A nanobody against a BolA family transcriptional regulator

The starting design is a 121-residue nanobody that sits against a largely helical face of a BolA family transcriptional regulator from a Gammaproteobacteria bacterium. The structures here are modeled, so every effect on binding is a prediction rather than a measurement.

Target sequence: MDNNQIQELIRSYLDDVSDLSISGQDCNFSIKIVSKDFINMSTIDRHKVIMKLFTDLLQSGELHAISLDLKAPSEV

Starting nanobody: QVQLQESGGGLVQAGGSLRLSCAASGRVSIISEMGWYRQAPGKERELVATIRVTGRTKYADSVRGRFTIARDNAKNTVYLQMNSLNPEDTAVYYCNAIEIDVLDLVTDDYWGQGTQVTVSS

The two are predicted to dock like this:
Amino acid sequence: MDNNQIQELIRSYLDDVSDLSISGQDCNFSIKIVSKDFINMSTIDRHKVIMKLFTDLLQSGELHAISLDLKAPSEV
Amino acid sequence: QVQLQESGGGLVQAGGSLRLSCAASGRVSIISEMGWYRQAPGKERELVATIRVTGRTKYADSVRGRFTIARDNAKNTVYLQMNSLNPEDTAVYYCNAIEIDVLDLVTDDYWGQGTQVTVSS
């Protein structure tokens, strides 16, 4: 699974993505997302919602590990 | 595959309220958006309200302030609270869900069979 596929998945999943940065290789990715969808959400709830997107991919081995940085636009 | 089960429609007098429910079954992993559409006789199907997995909502202008959409992500269930109903709200209401297949990067669109809402004057 590559950077472009992860980006398409995130943009399909979230309604408003103002910034999206993906780094890494070999199924190990660091992902930064800035989205209005995170407004009024706790950090824990943000991680839960985003991790649901990747749970099956981590279990199947399409992804090995991900690291998340999830911010509302006002938090940058 | 996803199957949508609607409930809560019926006959109500103007000014009244109804609550629609729609549960998704069939063991899907990712439903990114759920919503309600309606179709009145002689009209095209129109958006009523949507809610994303994040809780972000959209409403048709005609229902804003009167209808509230809510979602229980753990149950894959969407609700539509319809208040201050008027005869122009009479329609068949359809549940909709958008599933993301994360392995194929494909979105699939599912529809319920519809539930009749009739508002008498």
């Amino acid at each position: 699974m590559d950077n472009n596929q992860i980006q398409e998945l995130i943009r399909s999943y979230l309604d408003d993505v103002s910034d999206l940065s993906i780094s890494g290789q070999d199924c190990n990715f660091s992902i930064k997302i800035v989205s209005k969808d995170f407004i009024n959400m706790s950090t824990i709830d943000r991680h839960k919602v985003i991790m649901k997107l990747f749970t099956d991919l981590l279990q199947s081995g399409e992804l090995h590990a991900i690291s998340l940085d999830l911010k509302a636009p006002s938090e940058v | 595959q996803v199957q949508l089960q609607e409930s809560g429609g019926g006959l109500v007098q103007a000014g009244g309220s109804l609550r629609l429910s729609c549960a998704a079954s069939g063991r899907v992993s990712i439903i990114s958006e759920m919503g309600w559409y309606r179709q009145a006789p002689g009209k095209e199907r129109e958006l009523v309200a949507t809610i994303r997995v994040t809780g972000r909502t959209k409403y048709a202008d005609s229902v804003r302030g009167r209808f509230t959409i809510a979602r229980d992500n753990a149950k894959n269930t969407v609700y539509l609270q319809m208040n201050s109903l008027n005869p122009e709200d009479t329609a068949v209401y359809y549940c909709n869900a958008i599933e993301i297949d994360v392995l194929d990067l494909v979105t699939d669109d599912y529809w319920g069979q519809g539930t009749q809402v009739t508002v008498s004057s």

Numbering runs sequentially along each chain, without an antibody scheme. All three binding loops meet at the target's Y13: I30 and S32 from CDR1, R52 and V53 from CDR2, and I100 from CDR3. To one side, the nanobody's T54 and R56 face an acidic patch formed by target D15 and D37. To the other, its V102 and L105 lie against target L9 on the first helix.

The first design makes the change I100L in CDR3, where isoleucine rests on target S12 and Y13. Predicted binding is about the same, so I100 stays. Leucine keeps those partners and also reaches target L9, apparently to little benefit.

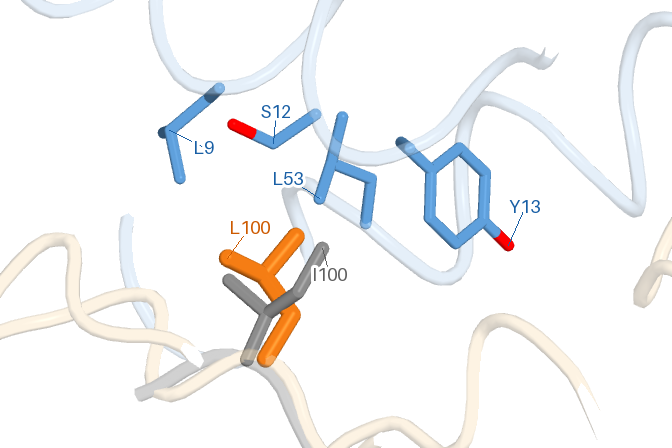
I100L beside target L9, S12, Y13 and L53, with the old side chain gray, the new one orange and target residues blue. Each close-up shows one of several predicted models, with close polar atoms joined by dashes; only those that persist from model to model count as bonds in the text.

Further along CDR3, L105I replaces a leucine lying against target Q5 and L9. This is predicted to improve binding, and it becomes the best design so far. Isoleucine holds the same contacts and adds target M1 and E8, so branching nearer the backbone probably fits the start of this helix better.

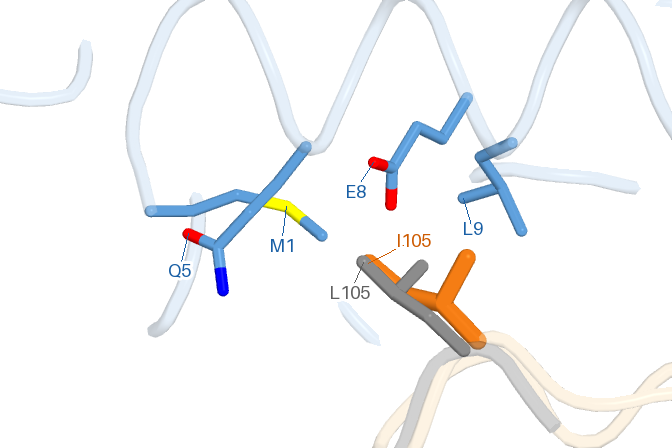
L105I with target M1, Q5, E8 and L9.

Next door, V106T alters a valine that has no lasting contact with the target. The prediction hardly moves, and V106 is retained. Threonine finds no partner either, which may be why the added hydroxyl makes little difference.

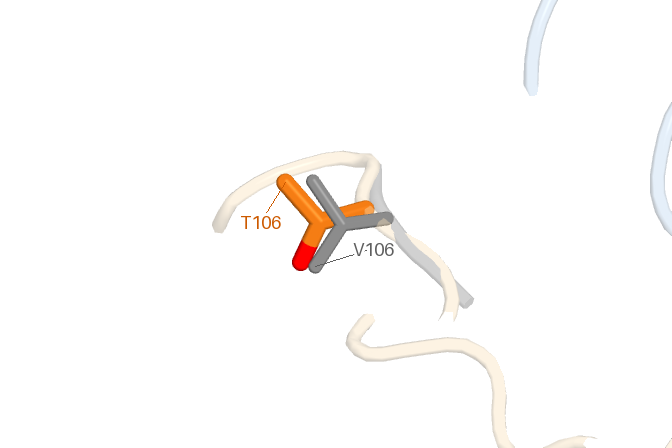
V106T, with no target residue near enough to draw.

R56Y+I105Y changes both flanks. In CDR2, R56 forms salt bridges with target D15 and D37 and leans on K36, while the nanobody's I105 covers target M1, Q5, E8 and L9. The pair is a predicted loss and is dropped. The model cannot place this nanobody reliably. Removing a positive charge from the acidic patch is a plausible cause, but either tyrosine could be responsible.

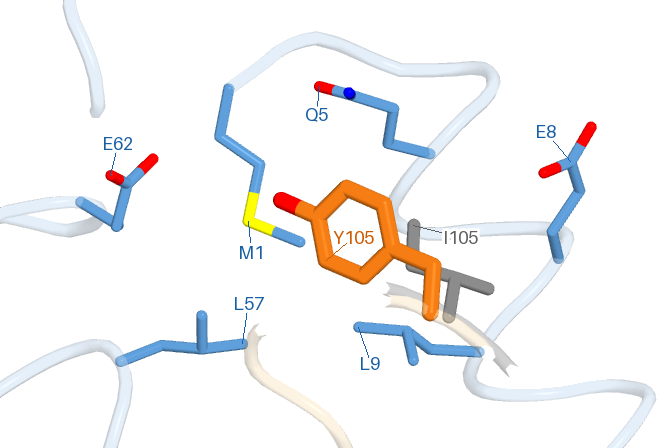
The I105Y change with target M1, Q5, E8, L9, L57 and E62.

V53M+R56F stays within CDR2, replacing the valine against target Y13 and the same salt-bridging arginine. By the model, this design is less likely to bind, and neither change is kept. Methionine touches target Y13 and K52, whereas phenylalanine only grazes D15, K36 and D37. The lost salt bridges may outweigh anything methionine adds, though the two effects are not separated.

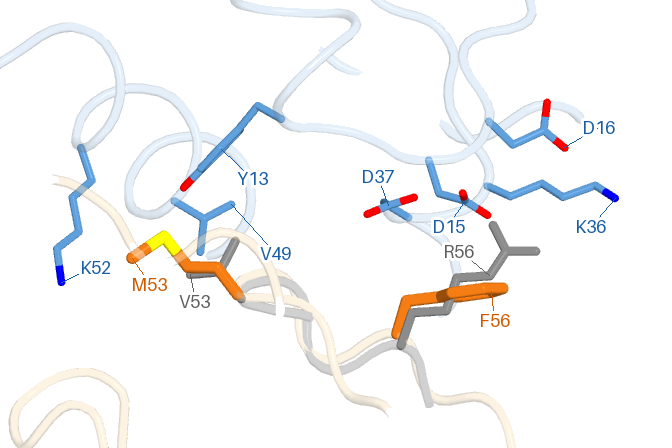
V53M+R56F with target Y13, D15, K36, D37 and K52.

R52Y replaces the other CDR2 arginine, which hydrogen-bonds to the backbone of target Y13 and lies against D15. The predicted effect is strongly negative, so R52 stays. No dependable binding arrangement emerges. A rigid, neutral ring presumably cannot reproduce the way arginine donates hydrogen bonds beside an aspartate.

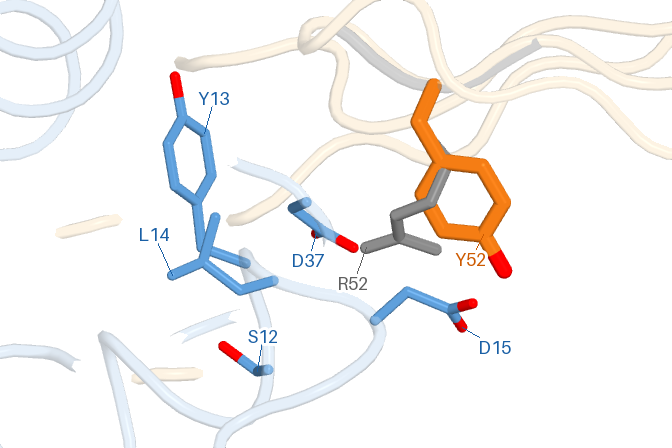
R52Y laid onto the earlier design's pose, near target S12, Y13, L14 and D15.

R52Q puts a flexible, polar side chain in place of that arginine at target Y13 and D15. It is predicted to bind far more weakly and is set aside. Again the placement is uncertain. Glutamine can donate hydrogen bonds, so the site seems to require arginine's reach or charge as well.

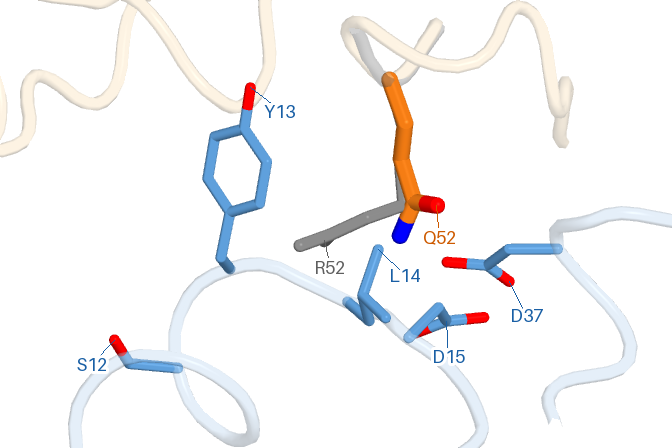
R52Q laid onto the earlier design's pose, near target S12, Y13, L14 and D15.

R52G removes the side chain that meets target Y13 and D15 altogether. The result is a large predicted loss, and arginine remains. This design also lacks a settled pose. Glycine may loosen the loop, but with large, medium and absent side chains all faring alike, the simplest explanation is the loss of arginine's own interactions.

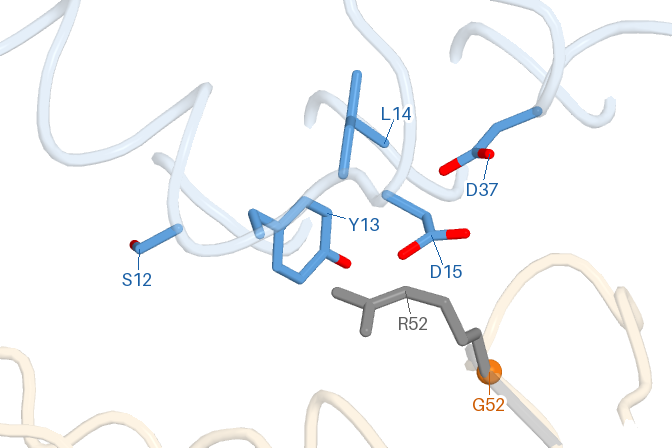
R52G laid onto the earlier design's pose, near target S12, Y13, L14 and D15.

V53L+I105L enlarges the valine on target Y13 and restores leucine where isoleucine meets target M1, Q5, E8 and L9. Together they are predicted to impair binding severely, and both are discarded. There is no trustworthy pose to inspect. The starting design accommodates L105, which casts suspicion on L53, although size alone is a poor explanation because methionine could sit there.

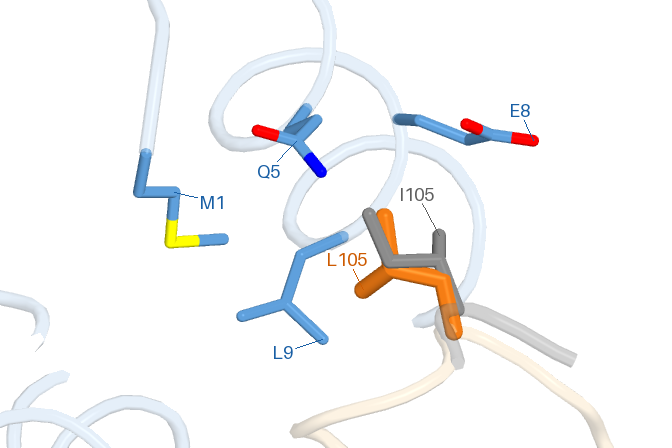
The I105L change with target M1, Q5, E8 and L9.

T54V swaps a hydroxyl for a methyl on the CDR2 threonine beside target D37. Predicted binding is essentially unchanged, so T54 is kept. Valine touches target L14 and V49 as well as D37. The extra nonpolar contact may simply offset the loss of a polar group near the aspartate.

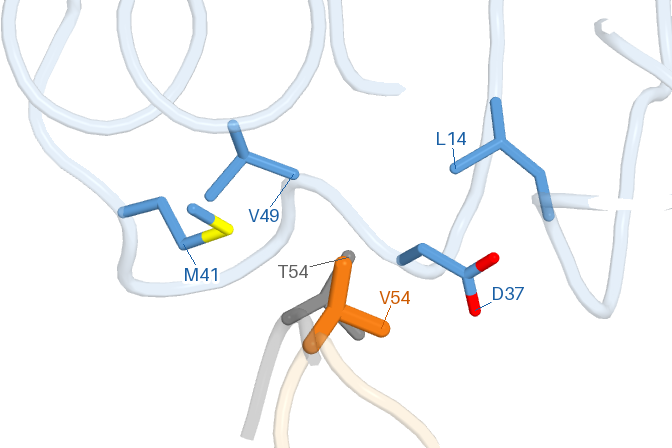
T54V with target L14, D37, M41 and V49.

Back in CDR3, L103M replaces a leucine that only brushes target L57, S60 and E62. This brings a predicted gain and is carried forward. Methionine settles against target L57, probably because its longer, more flexible chain reaches a surface that leucine falls short of.

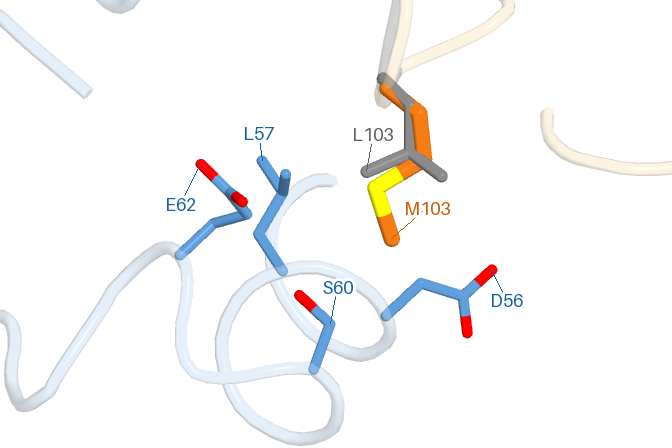
L103M with target D56, L57, S60 and E62.

I100L+M103F changes that methionine on target L57, along with the isoleucine on target S12 and Y13. The design is predicted to bind more tightly, and both changes enter the best design so far. F103 spreads across target D56, L57, S60 and E62, L100 adds target L9, and the nanobody's I30 gains contact with target L53. Since I100L alone made little difference earlier, the broad aromatic ring is the likelier source of the gain, though the two may cooperate.

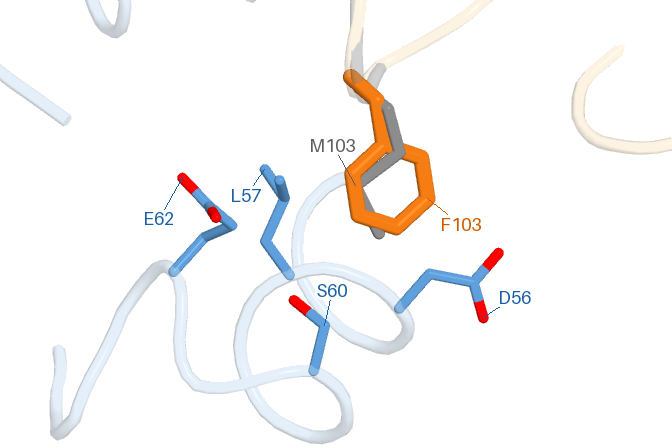
The M103F change with target D56, L57, S60 and E62.

F103L keeps L100 but puts leucine back in place of the ring covering target D56, L57, S60 and E62. The predicted effect is negative, so F103 stays. Leucine makes only glancing contact with target L57, supporting the idea that this position needs reach and surface area.

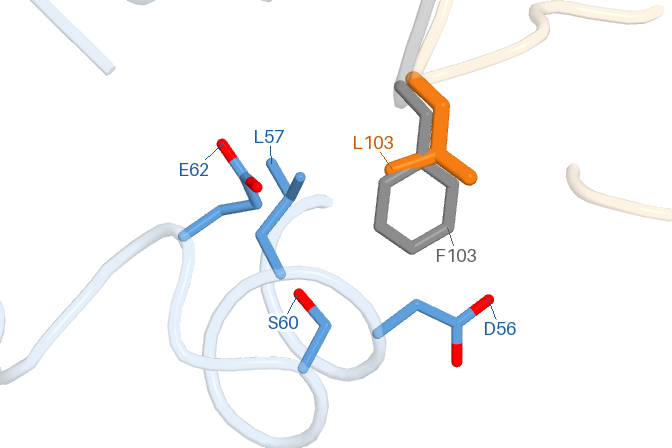
F103L with target D56, L57, S60 and E62.

R56Y now comes alone, replacing the arginine that pairs with target D15 and D37 and rests on K36. By the model, this design is much less likely to bind, and it is dropped. Tyrosine holds no consistent contact with the target. With nothing else changed, the missing salt bridges are the likely reason.

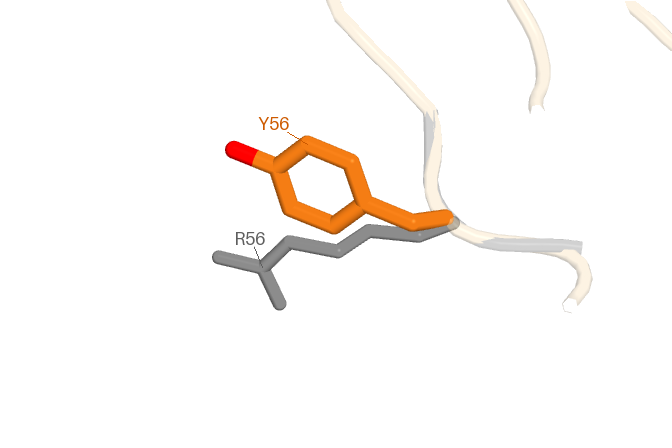
R56Y with the old binder laid onto the new pose and no target residue near enough to draw.

R52E+R56K changes both CDR2 arginines. At this stage R52 hydrogen-bonds to the backbone of target S12, Y13 and L14, while R56 bridges target D15 and D37. The predicted loss is large, and both arginines are retained. The model finds no convincing placement. Glutamate cannot donate those hydrogen bonds and may be repelled by target D15, but whether lysine alone could serve at position 56 remains open.

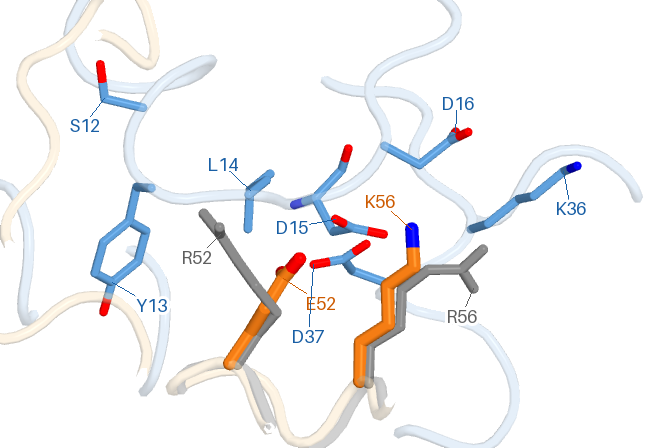
R52E+R56K laid onto the earlier design's pose, near target S12, Y13, L14, D15 and D37.

R56H puts histidine in place of the arginine at target D15, K36 and D37. It is predicted to impair binding greatly and is not kept. Histidine ends up against target D56, on a different part of the surface, which suggests the nanobody has shifted. Short and mostly uncharged, it probably cannot hold the acidic patch, much like the other rings tried here.

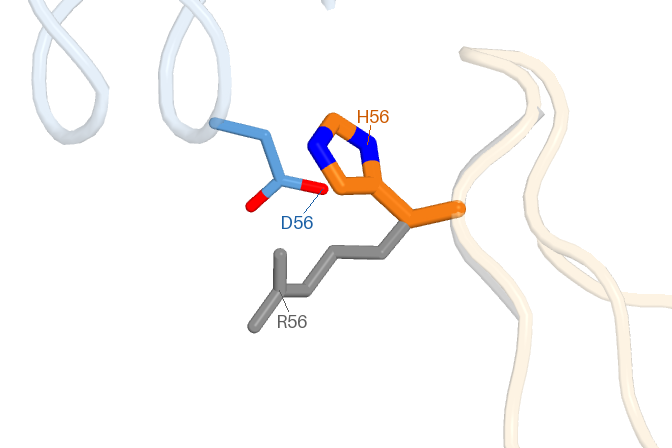
R56H beside target D56, with the old binder laid onto the new pose.

In CDR1, S32P replaces a serine that rests against target Y13. The predicted effect is positive, making this the best design so far. Proline stays on that tyrosine. Elsewhere, the nanobody's I30 picks up target K52 and its T54 picks up target M41, while its R52 loses the hydrogen bond to the backbone of target S12. Proline may stiffen the loop and offer the aromatic ring a better nonpolar surface.

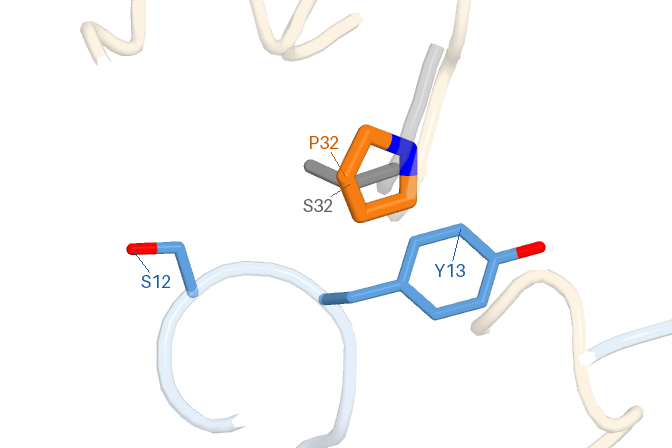
S32P with target S12 and Y13.

L100F brings an aromatic ring to the CDR3 position touching target L9, S12 and Y13. This design is predicted to bind far more weakly, so L100 stays. No reliable pose is available to explain it. Since isoleucine and leucine both fit, the ring is probably too bulky for this central spot.

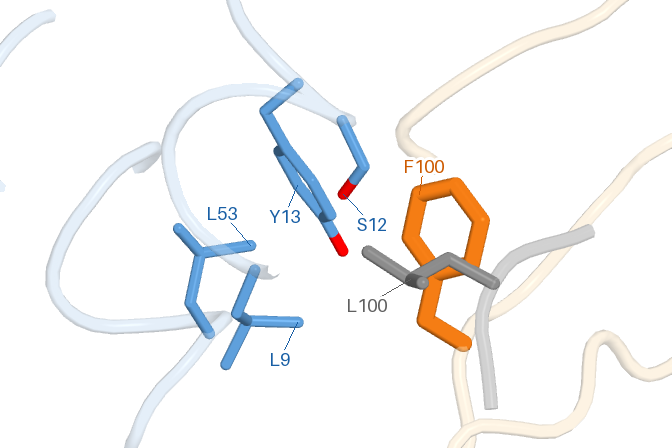
L100F with target L9, S12, Y13 and L53.

The best design overall carries S32P+I100L+L103F+L105I. By the model, it is far more likely to bind than the starting design, and its interface is predicted with confidence.

Final nanobody: QVQLQESGGGLVQAGGSLRLSCAASGRVSIIPEMGWYRQAPGKERELVATIRVTGRTKYADSVRGRFTIARDNAKNTVYLQMNSLNPEDTAVYYCNAIELDVFDIVTDDYWGQGTQVTVSS

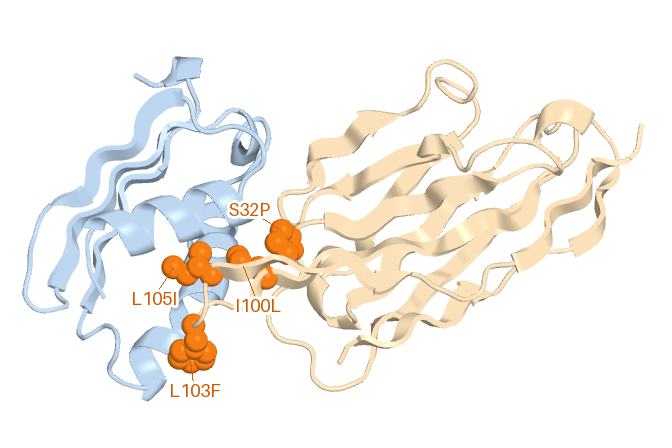
The whole final complex, with the target pale blue, the nanobody pale orange and side chains that differ from the start as orange spheres.

The predictions favor a binder that surrounds target Y13 with compact nonpolar side chains, here I30, P32, V53 and L100, and meets the neighboring acidic patch with positive charge. In CDR2, that means arginine at 52 to bond with the backbone of target Y13, and arginine at 56 to pair with target D15 and D37. In the final model, the nanobody's K58 also forms a salt bridge with target D15, and its T54 hydrogen-bonds to target D37, although valine was tolerated at 54.

In CDR3, the predictions favor isoleucine at 105 along the target's first helix and a broad aromatic side chain at 103 over target L57, with the nanobody's V102 lying between target L9 and L57. They argue against replacing either CDR2 arginine, returning to leucine at 103 or putting phenylalanine at 100. Larger residues at 53 and tyrosine at 105 also look unpromising, though these were seen only alongside other changes.